Engineer: A threonine at the end of a helix marks this site on chorismate mutase from Microbispora, and our binder is a nanobody.

The target is: MTIHAISGAIRVEENASEAILGATAELVTAVLTRNGLVADDVVSVLLTATPDLTAAFPARGARLTGLHEVPLMCAHEPPVPGGMPRVVRLVAHVDVERPRSELRHVYLRGAEASYAAEMASR

The starting design is: QVQLVETGGGLVQPGGSLRLSCTASGFMFRFLIMRWVRQAPGKGLEWLSGISVDGNTKTYADSVKGRFTISRDNAKNTLYLQMNSLQPDDTAVYFCAAEPLIPLSRNSGIGDFPYWGQGTQVTVSS

Predicted complex (target, then binder):
């Protein structure tokens, strides 16, 4: 058993239930498929949303992709001025026998800029 | 929850055509891999056709290739099966089924769909 973490983020087009759930489903699907993972490989997923996303729980979109028995939690991010609006982020903990360097983090629909800013603040 | 409802079945003469529809309720239709499956009287389930989420990849069983066409309209949450050149052997209950993009395990992808319609009867006879 080897637990790794995969991170990801996606921009959401608007604060609407369909948009939030659809974007979250797209992100979760991309994280798992680009890493060759199935639902049984996933230990847990933590999801966050920027404060401007209030119309739905992103975790519901993740659940509907096929993560029925995976513990999911979602939370709002702090409302820091200057932060990128309408972003859903995740960290997925997965049980795979691969080196950390082979795992691929996923940033969609312009969320890459959010990741780049986060890394620069280190 | 996703609910799937098939319509368009009925009685048709050999050589005829029918168009089946499968309407999904719910927002997740555009993220579902959709399939058509049938069950003839006294027989098991037979996979007929599948279509990718964006509609650009379509697959068919050899028994229906060239006669049946699968399509989807994601704006209307609707899956279609155009059936041409129908023969008595096509008589069956036709189901739409859906599969999420993330399979449970590496061995569970075939036939283990969590979402099924109730089916619509197609009868081909003189």

Analyst: That is the target's Thr65, numbering sequentially along each chain rather than by an antibody scheme. The binder's CDR3 lies against it and along target residues 36 to 41, while CDR1 covers the target's Leu21, Ala25 and Leu64. All structures and effects here are computed predictions, untested by experiment.

Engineer: Is the candidate with P100Y and L104S, both in CDR3, a poorer binder than the start?

Analyst: No, it is predicted to bind better and becomes the working design. Pro100 touches only the target's Thr65, whereas Tyr100 also reaches Gly66 and hydrogen-bonds to His68. Ser104 gives up leucine's packing against target Asp40 but keeps the backbone hydrogen bond, and binder Ile102 gains a backbone bond to Thr65. The two mutations share the credit.

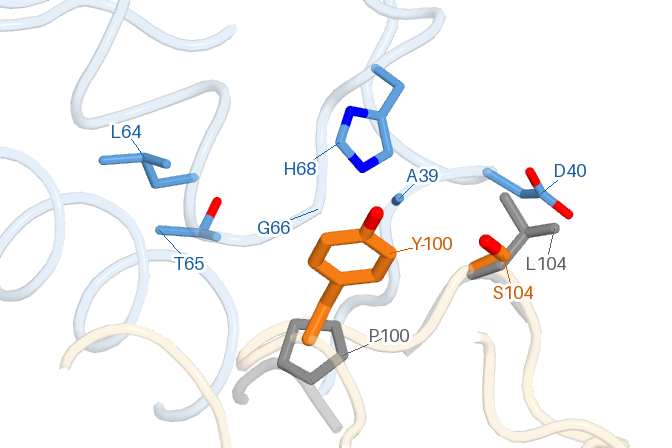
P100Y and L104S are shown near target Asp40, Thr65 and His68, with old side chains gray, new ones orange and target residues blue. Each close-up shows one of several predicted models, with close polar atoms joined by dashes; the discussion ignores those that don't recur across predictions.

Engineer: What do Y100Q and S105W do to binding?

Analyst: Negative, strongly so in the prediction. Glutamine removes the ring lying against target His68, and tryptophan adds bulk where serine grazes target Val38 and Asp40. No reliable pose emerges, and either could be responsible.

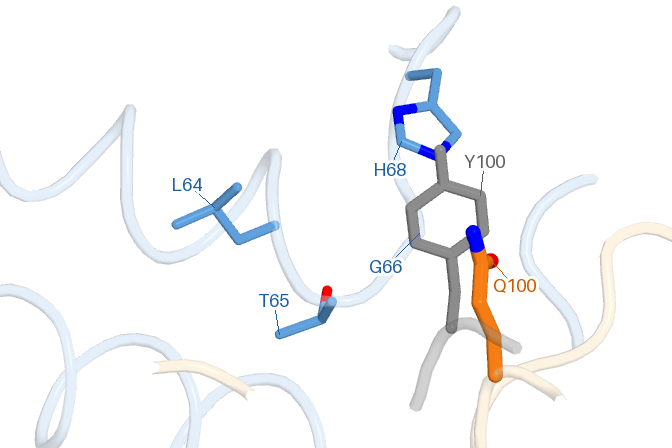
Y100Q is shown beside target Thr65, Gly66 and His68.

Engineer: With Y100E and I102N, is the binder stronger or weaker?

Analyst: Far weaker, as modelled, with no dependable pose. Besides losing the ring, it puts a polar amide where Ile102 meets target Leu32, Val38 and Ala39, probably a poor match for that nonpolar patch.

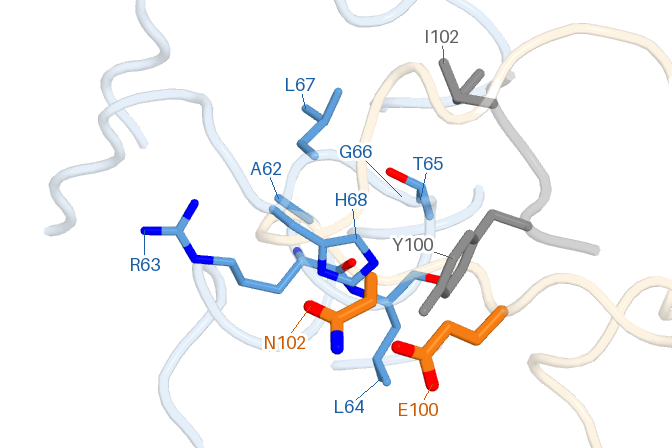
I102N and Y100E are laid onto the earlier pose, near target Thr65, Leu67 and His68.

Engineer: How would you summarise P103F?

Analyst: Sharply reduced predicted binding. Pro103 rests on target Val38 and shares a backbone hydrogen bond with Ala39. The candidate's placement is uncertain, but proline's compact, rigid ring may hold the loop in shape.

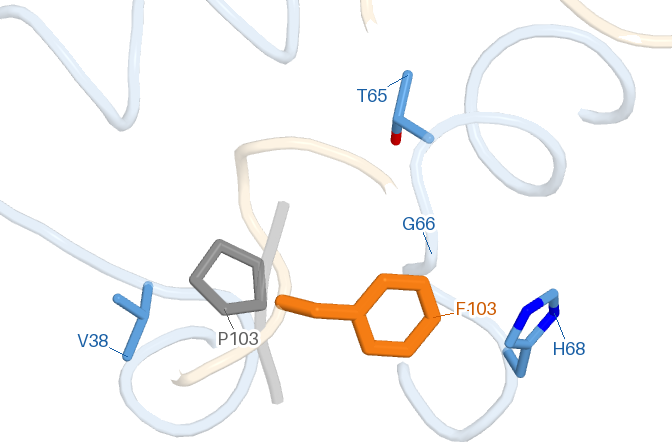
P103F is shown with target Val38, Thr65 and His68.

Engineer: Do R30K in CDR1 and S105W make a poorer binder?

Analyst: Yes, a much poorer one is predicted, without a settled pose. Arg30 forms a salt bridge with target Glu18. Lysine keeps the charge with less reach, but its effect cannot be separated from the tryptophan's.

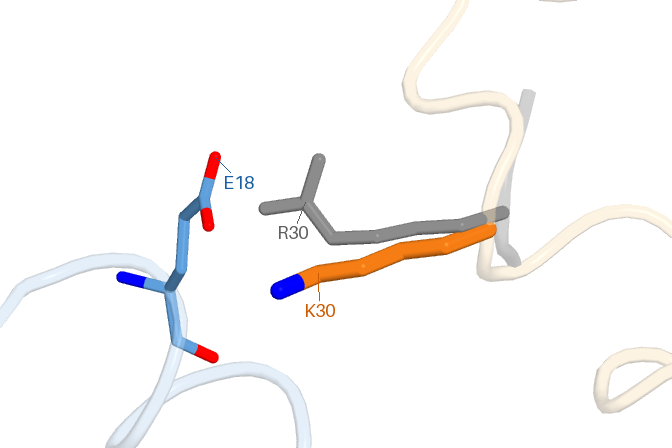
R30K is laid onto the earlier pose beside target Glu18.

Engineer: What is the effect of R30D alone?

Analyst: Strongly negative, by prediction. Aspartate replaces the positive partner of target Glu18 with a like charge. Losing the salt bridge is a plausible cause, though there is no trustworthy structure to inspect.

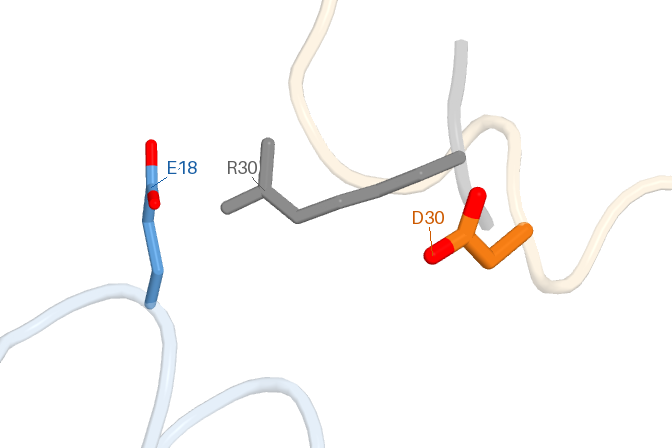
R30D is shown with target Glu18.

Engineer: Is S105G stronger or weaker than the working design?

Analyst: Neither; it is expected to bind about equally. Serine and glycine both merely brush target Val38 and Asp40, so the hydroxyl seems to add little. Ser105 stays.

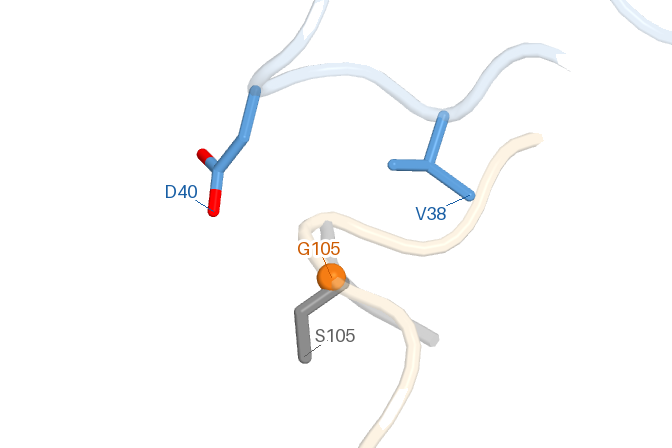
S105G is shown near target Val38 and Asp40.

Engineer: What is the consequence of P103I with S104K?

Analyst: Greatly reduced binding in the model, and no clear pose. The original residues make backbone bonds to target Ala39 and Asp40. Losing proline may disturb that pairing, although lysine could contribute.

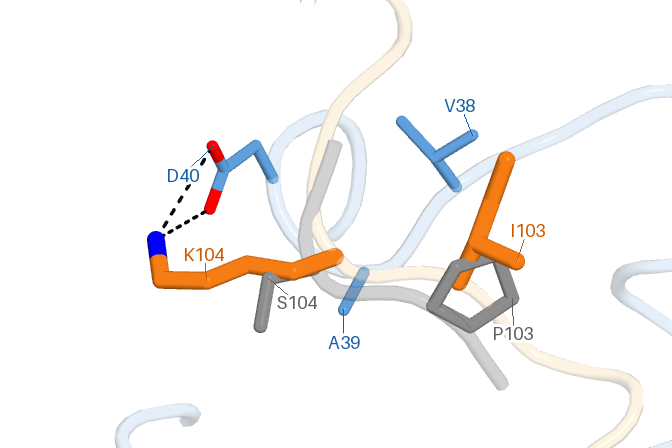
P103I and S104K are shown along target Val38, Ala39 and Asp40.

Engineer: Is I102L a poorer binder?

Analyst: Yes, it is predicted to be far poorer and cannot be placed reliably. Ile102 fits among target Thr29, Leu32, Val38, Ala39 and Thr65. Leucine is similarly hydrophobic but branches farther from the backbone, suggesting that shape matters.

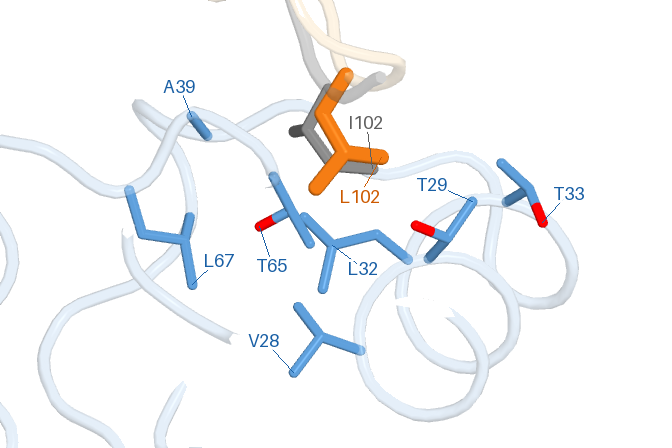
I102L is shown among target Thr29, Leu32, Ala39 and Thr65.

Engineer: And the effect of I102L together with S104F?

Analyst: Negative in the prediction, though less severely. Leu102 keeps the backbone bond to target Thr65 but loses Val38 and Ala39. Phe104 retains the bond to target Asp40 and adds packing there, perhaps compensating in part.

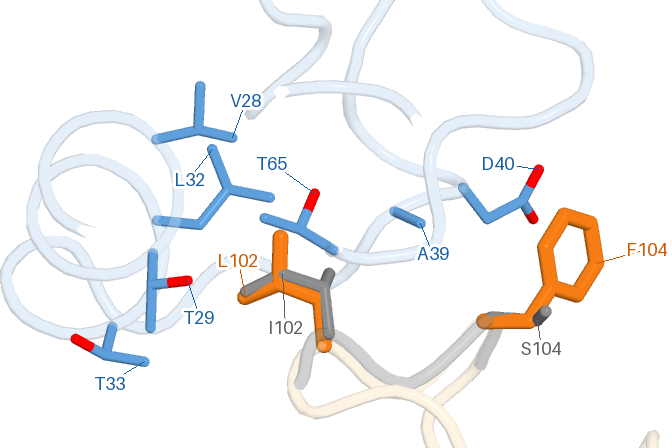
I102L and S104F are shown with target Leu32, Asp40 and Thr65.

Engineer: Which describes I102V, stronger or weaker?

Analyst: Stronger, as computed, and it joins the working design. Valine keeps target Leu32, Val38, Ala39 and the Thr65 backbone bond, while Thr29 drops out in this model. It branches like isoleucine and may fit more easily, but the contacts alone do not explain the gain.

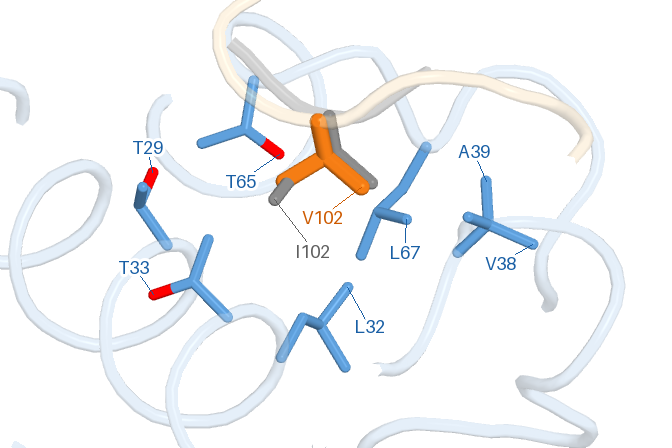
I102V is shown among target Leu32, Val38, Ala39 and Thr65.

Engineer: Can you sum up R30G with P103N?

Analyst: Much reduced predicted binding, with no convincing pose. The candidate removes both the arginine that pairs with target Glu18 and the proline against Val38, so the blame cannot be divided.

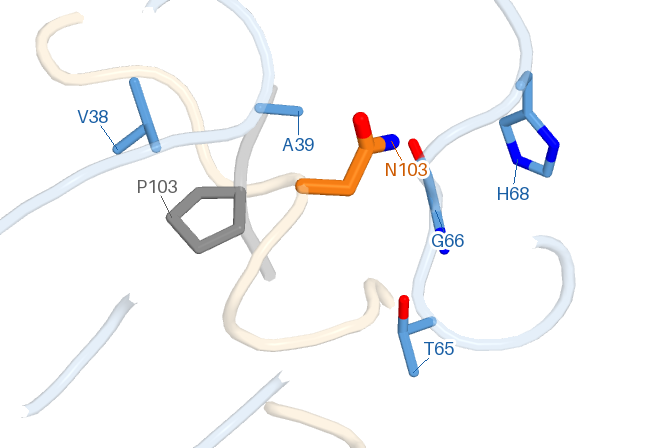
P103N is shown near target Val38, Ala39 and Thr65.

Engineer: Do F31H and L101W give a poorer binder?

Analyst: Yes, far poorer by prediction, and its position is unresolved. Phe31 covers target Leu21, Gly22, Ala25 and Leu64, a nonpolar surface that may suit histidine less. Tryptophan might also crowd Leu101's place beside target Thr29 and Thr65.

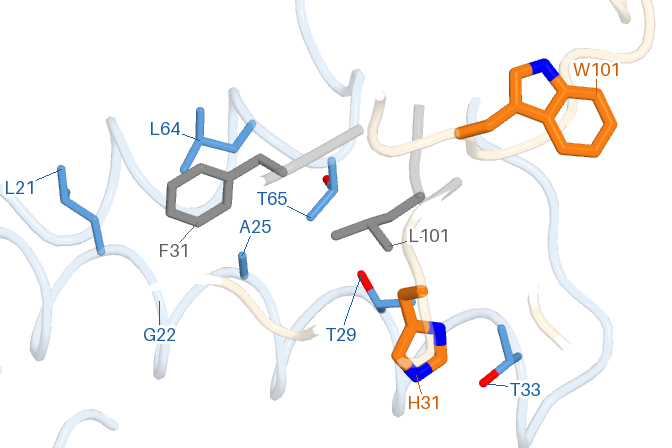
F31H and L101W are shown with target Leu21, Ala25, Thr29 and Leu64.

Engineer: What is the effect of R106F?

Analyst: Negative, with a large predicted loss and no secure pose. Arg106 lies on target Val38, hydrogen-bonds to the Gly36 backbone and forms a salt bridge with Asp41. Phenylalanine can supply neither polar interaction, which probably matters.

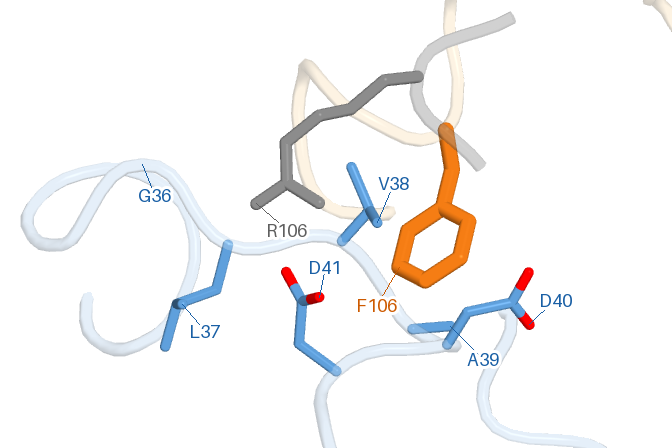
R106F is laid onto the earlier pose near target Gly36, Val38 and Asp41.

Engineer: Does L101S bind more strongly or more weakly?

Analyst: More strongly in the model, so it is carried forward. Leucine touches target Thr29 and Thr65, with a backbone bond to the latter. Serine gives up Thr65 but hydrogen-bonds to Thr29, whose hydroxyl may prefer a small polar partner.

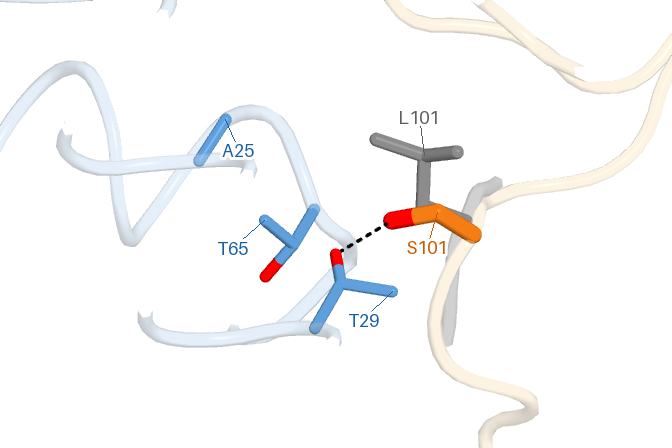
L101S is shown with target Ala25, Thr29 and Thr65.

Engineer: What is the consequence of Y100G?

Analyst: Greatly reduced binding is predicted. Glycine only skims target Leu64, Thr65 and Gly66, and His68 is lost altogether. Binder Ser101 gains a backbone bond to Thr65, apparently too little to replace tyrosine's packing and hydrogen bond.

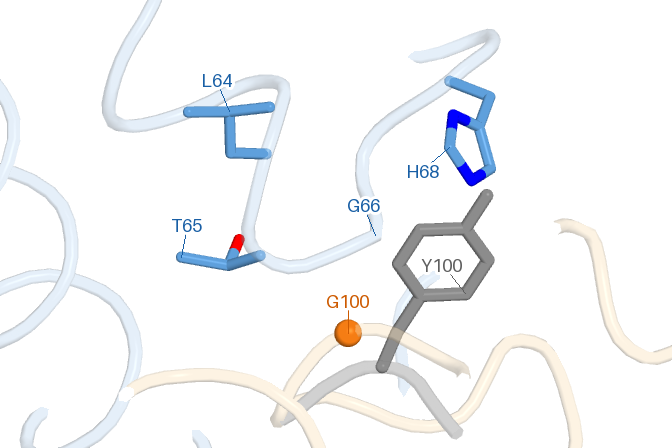
Y100G is shown beside target Thr65, Gly66 and His68.

Engineer: Is R106H a poorer binder?

Analyst: No, it is predicted to be roughly equivalent. Histidine keeps target Val38 and hydrogen-bonds to Asp41. It loses the salt bridge and the Gly36 bond, but avoids a like charge near target Arg98, which may balance the loss. Arg106 stays.

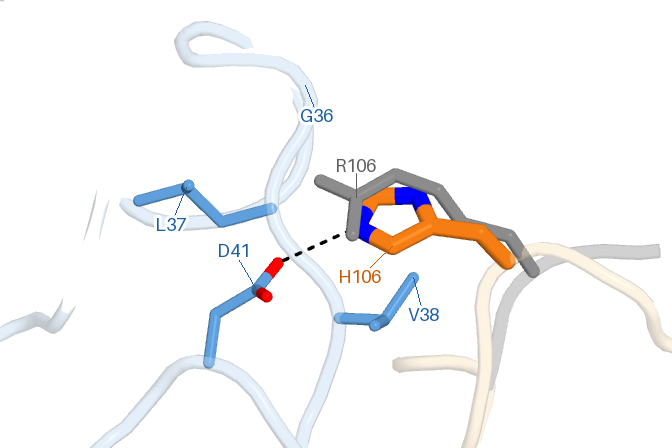
R106H is shown with target Gly36, Val38 and Asp41.

Engineer: Which design is best overall?

Analyst: The one carrying P100Y, L101S, I102V and L104S. It is predicted to bind far better than the start, with moderate confidence in its interface.

Its sequence is: QVQLVETGGGLVQPGGSLRLSCTASGFMFRFLIMRWVRQAPGKGLEWLSGISVDGNTKTYADSVKGRFTISRDNAKNTLYLQMNSLQPDDTAVYFCAAEYSVPSSRNSGIGDFPYWGQGTQVTVSS

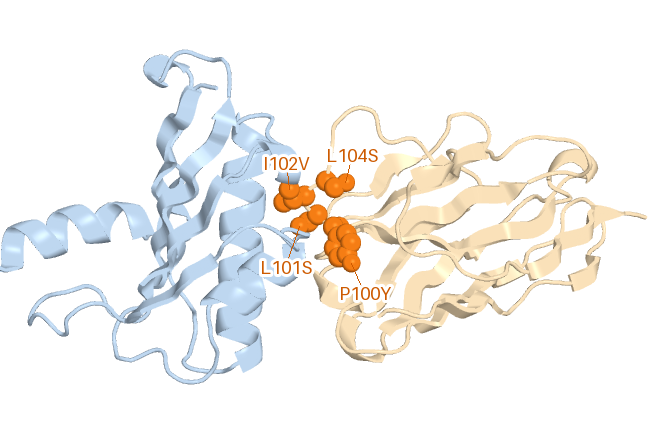
The final complex shows the target in pale blue and the binder in pale orange, with side chains that differ from the start as orange spheres.

Engineer: What does this target want from a binder?

Analyst: In CDR3, the predictions favor tyrosine at 100 reaching target His68, a small hydrogen-bonding residue at 101 for target Thr29, and a compact beta-branched residue at 102, preferably valine, against target Leu32 and Val38. They favor proline at 103, with backbone bonds from 103 and 104 to target Ala39 and Asp40, and arginine or histidine at 106 for target Asp41. In CDR1, they support keeping Arg30 opposite target Glu18 and, less certainly, Phe31 on the nonpolar helical surface.

They disfavor stripping the ring from binder position 100, leucine at 102, replacing Pro103, an acid at 30 and phenylalanine at 106. Tryptophan at 101 or 105 is also suspect, though it appears only alongside other mutations.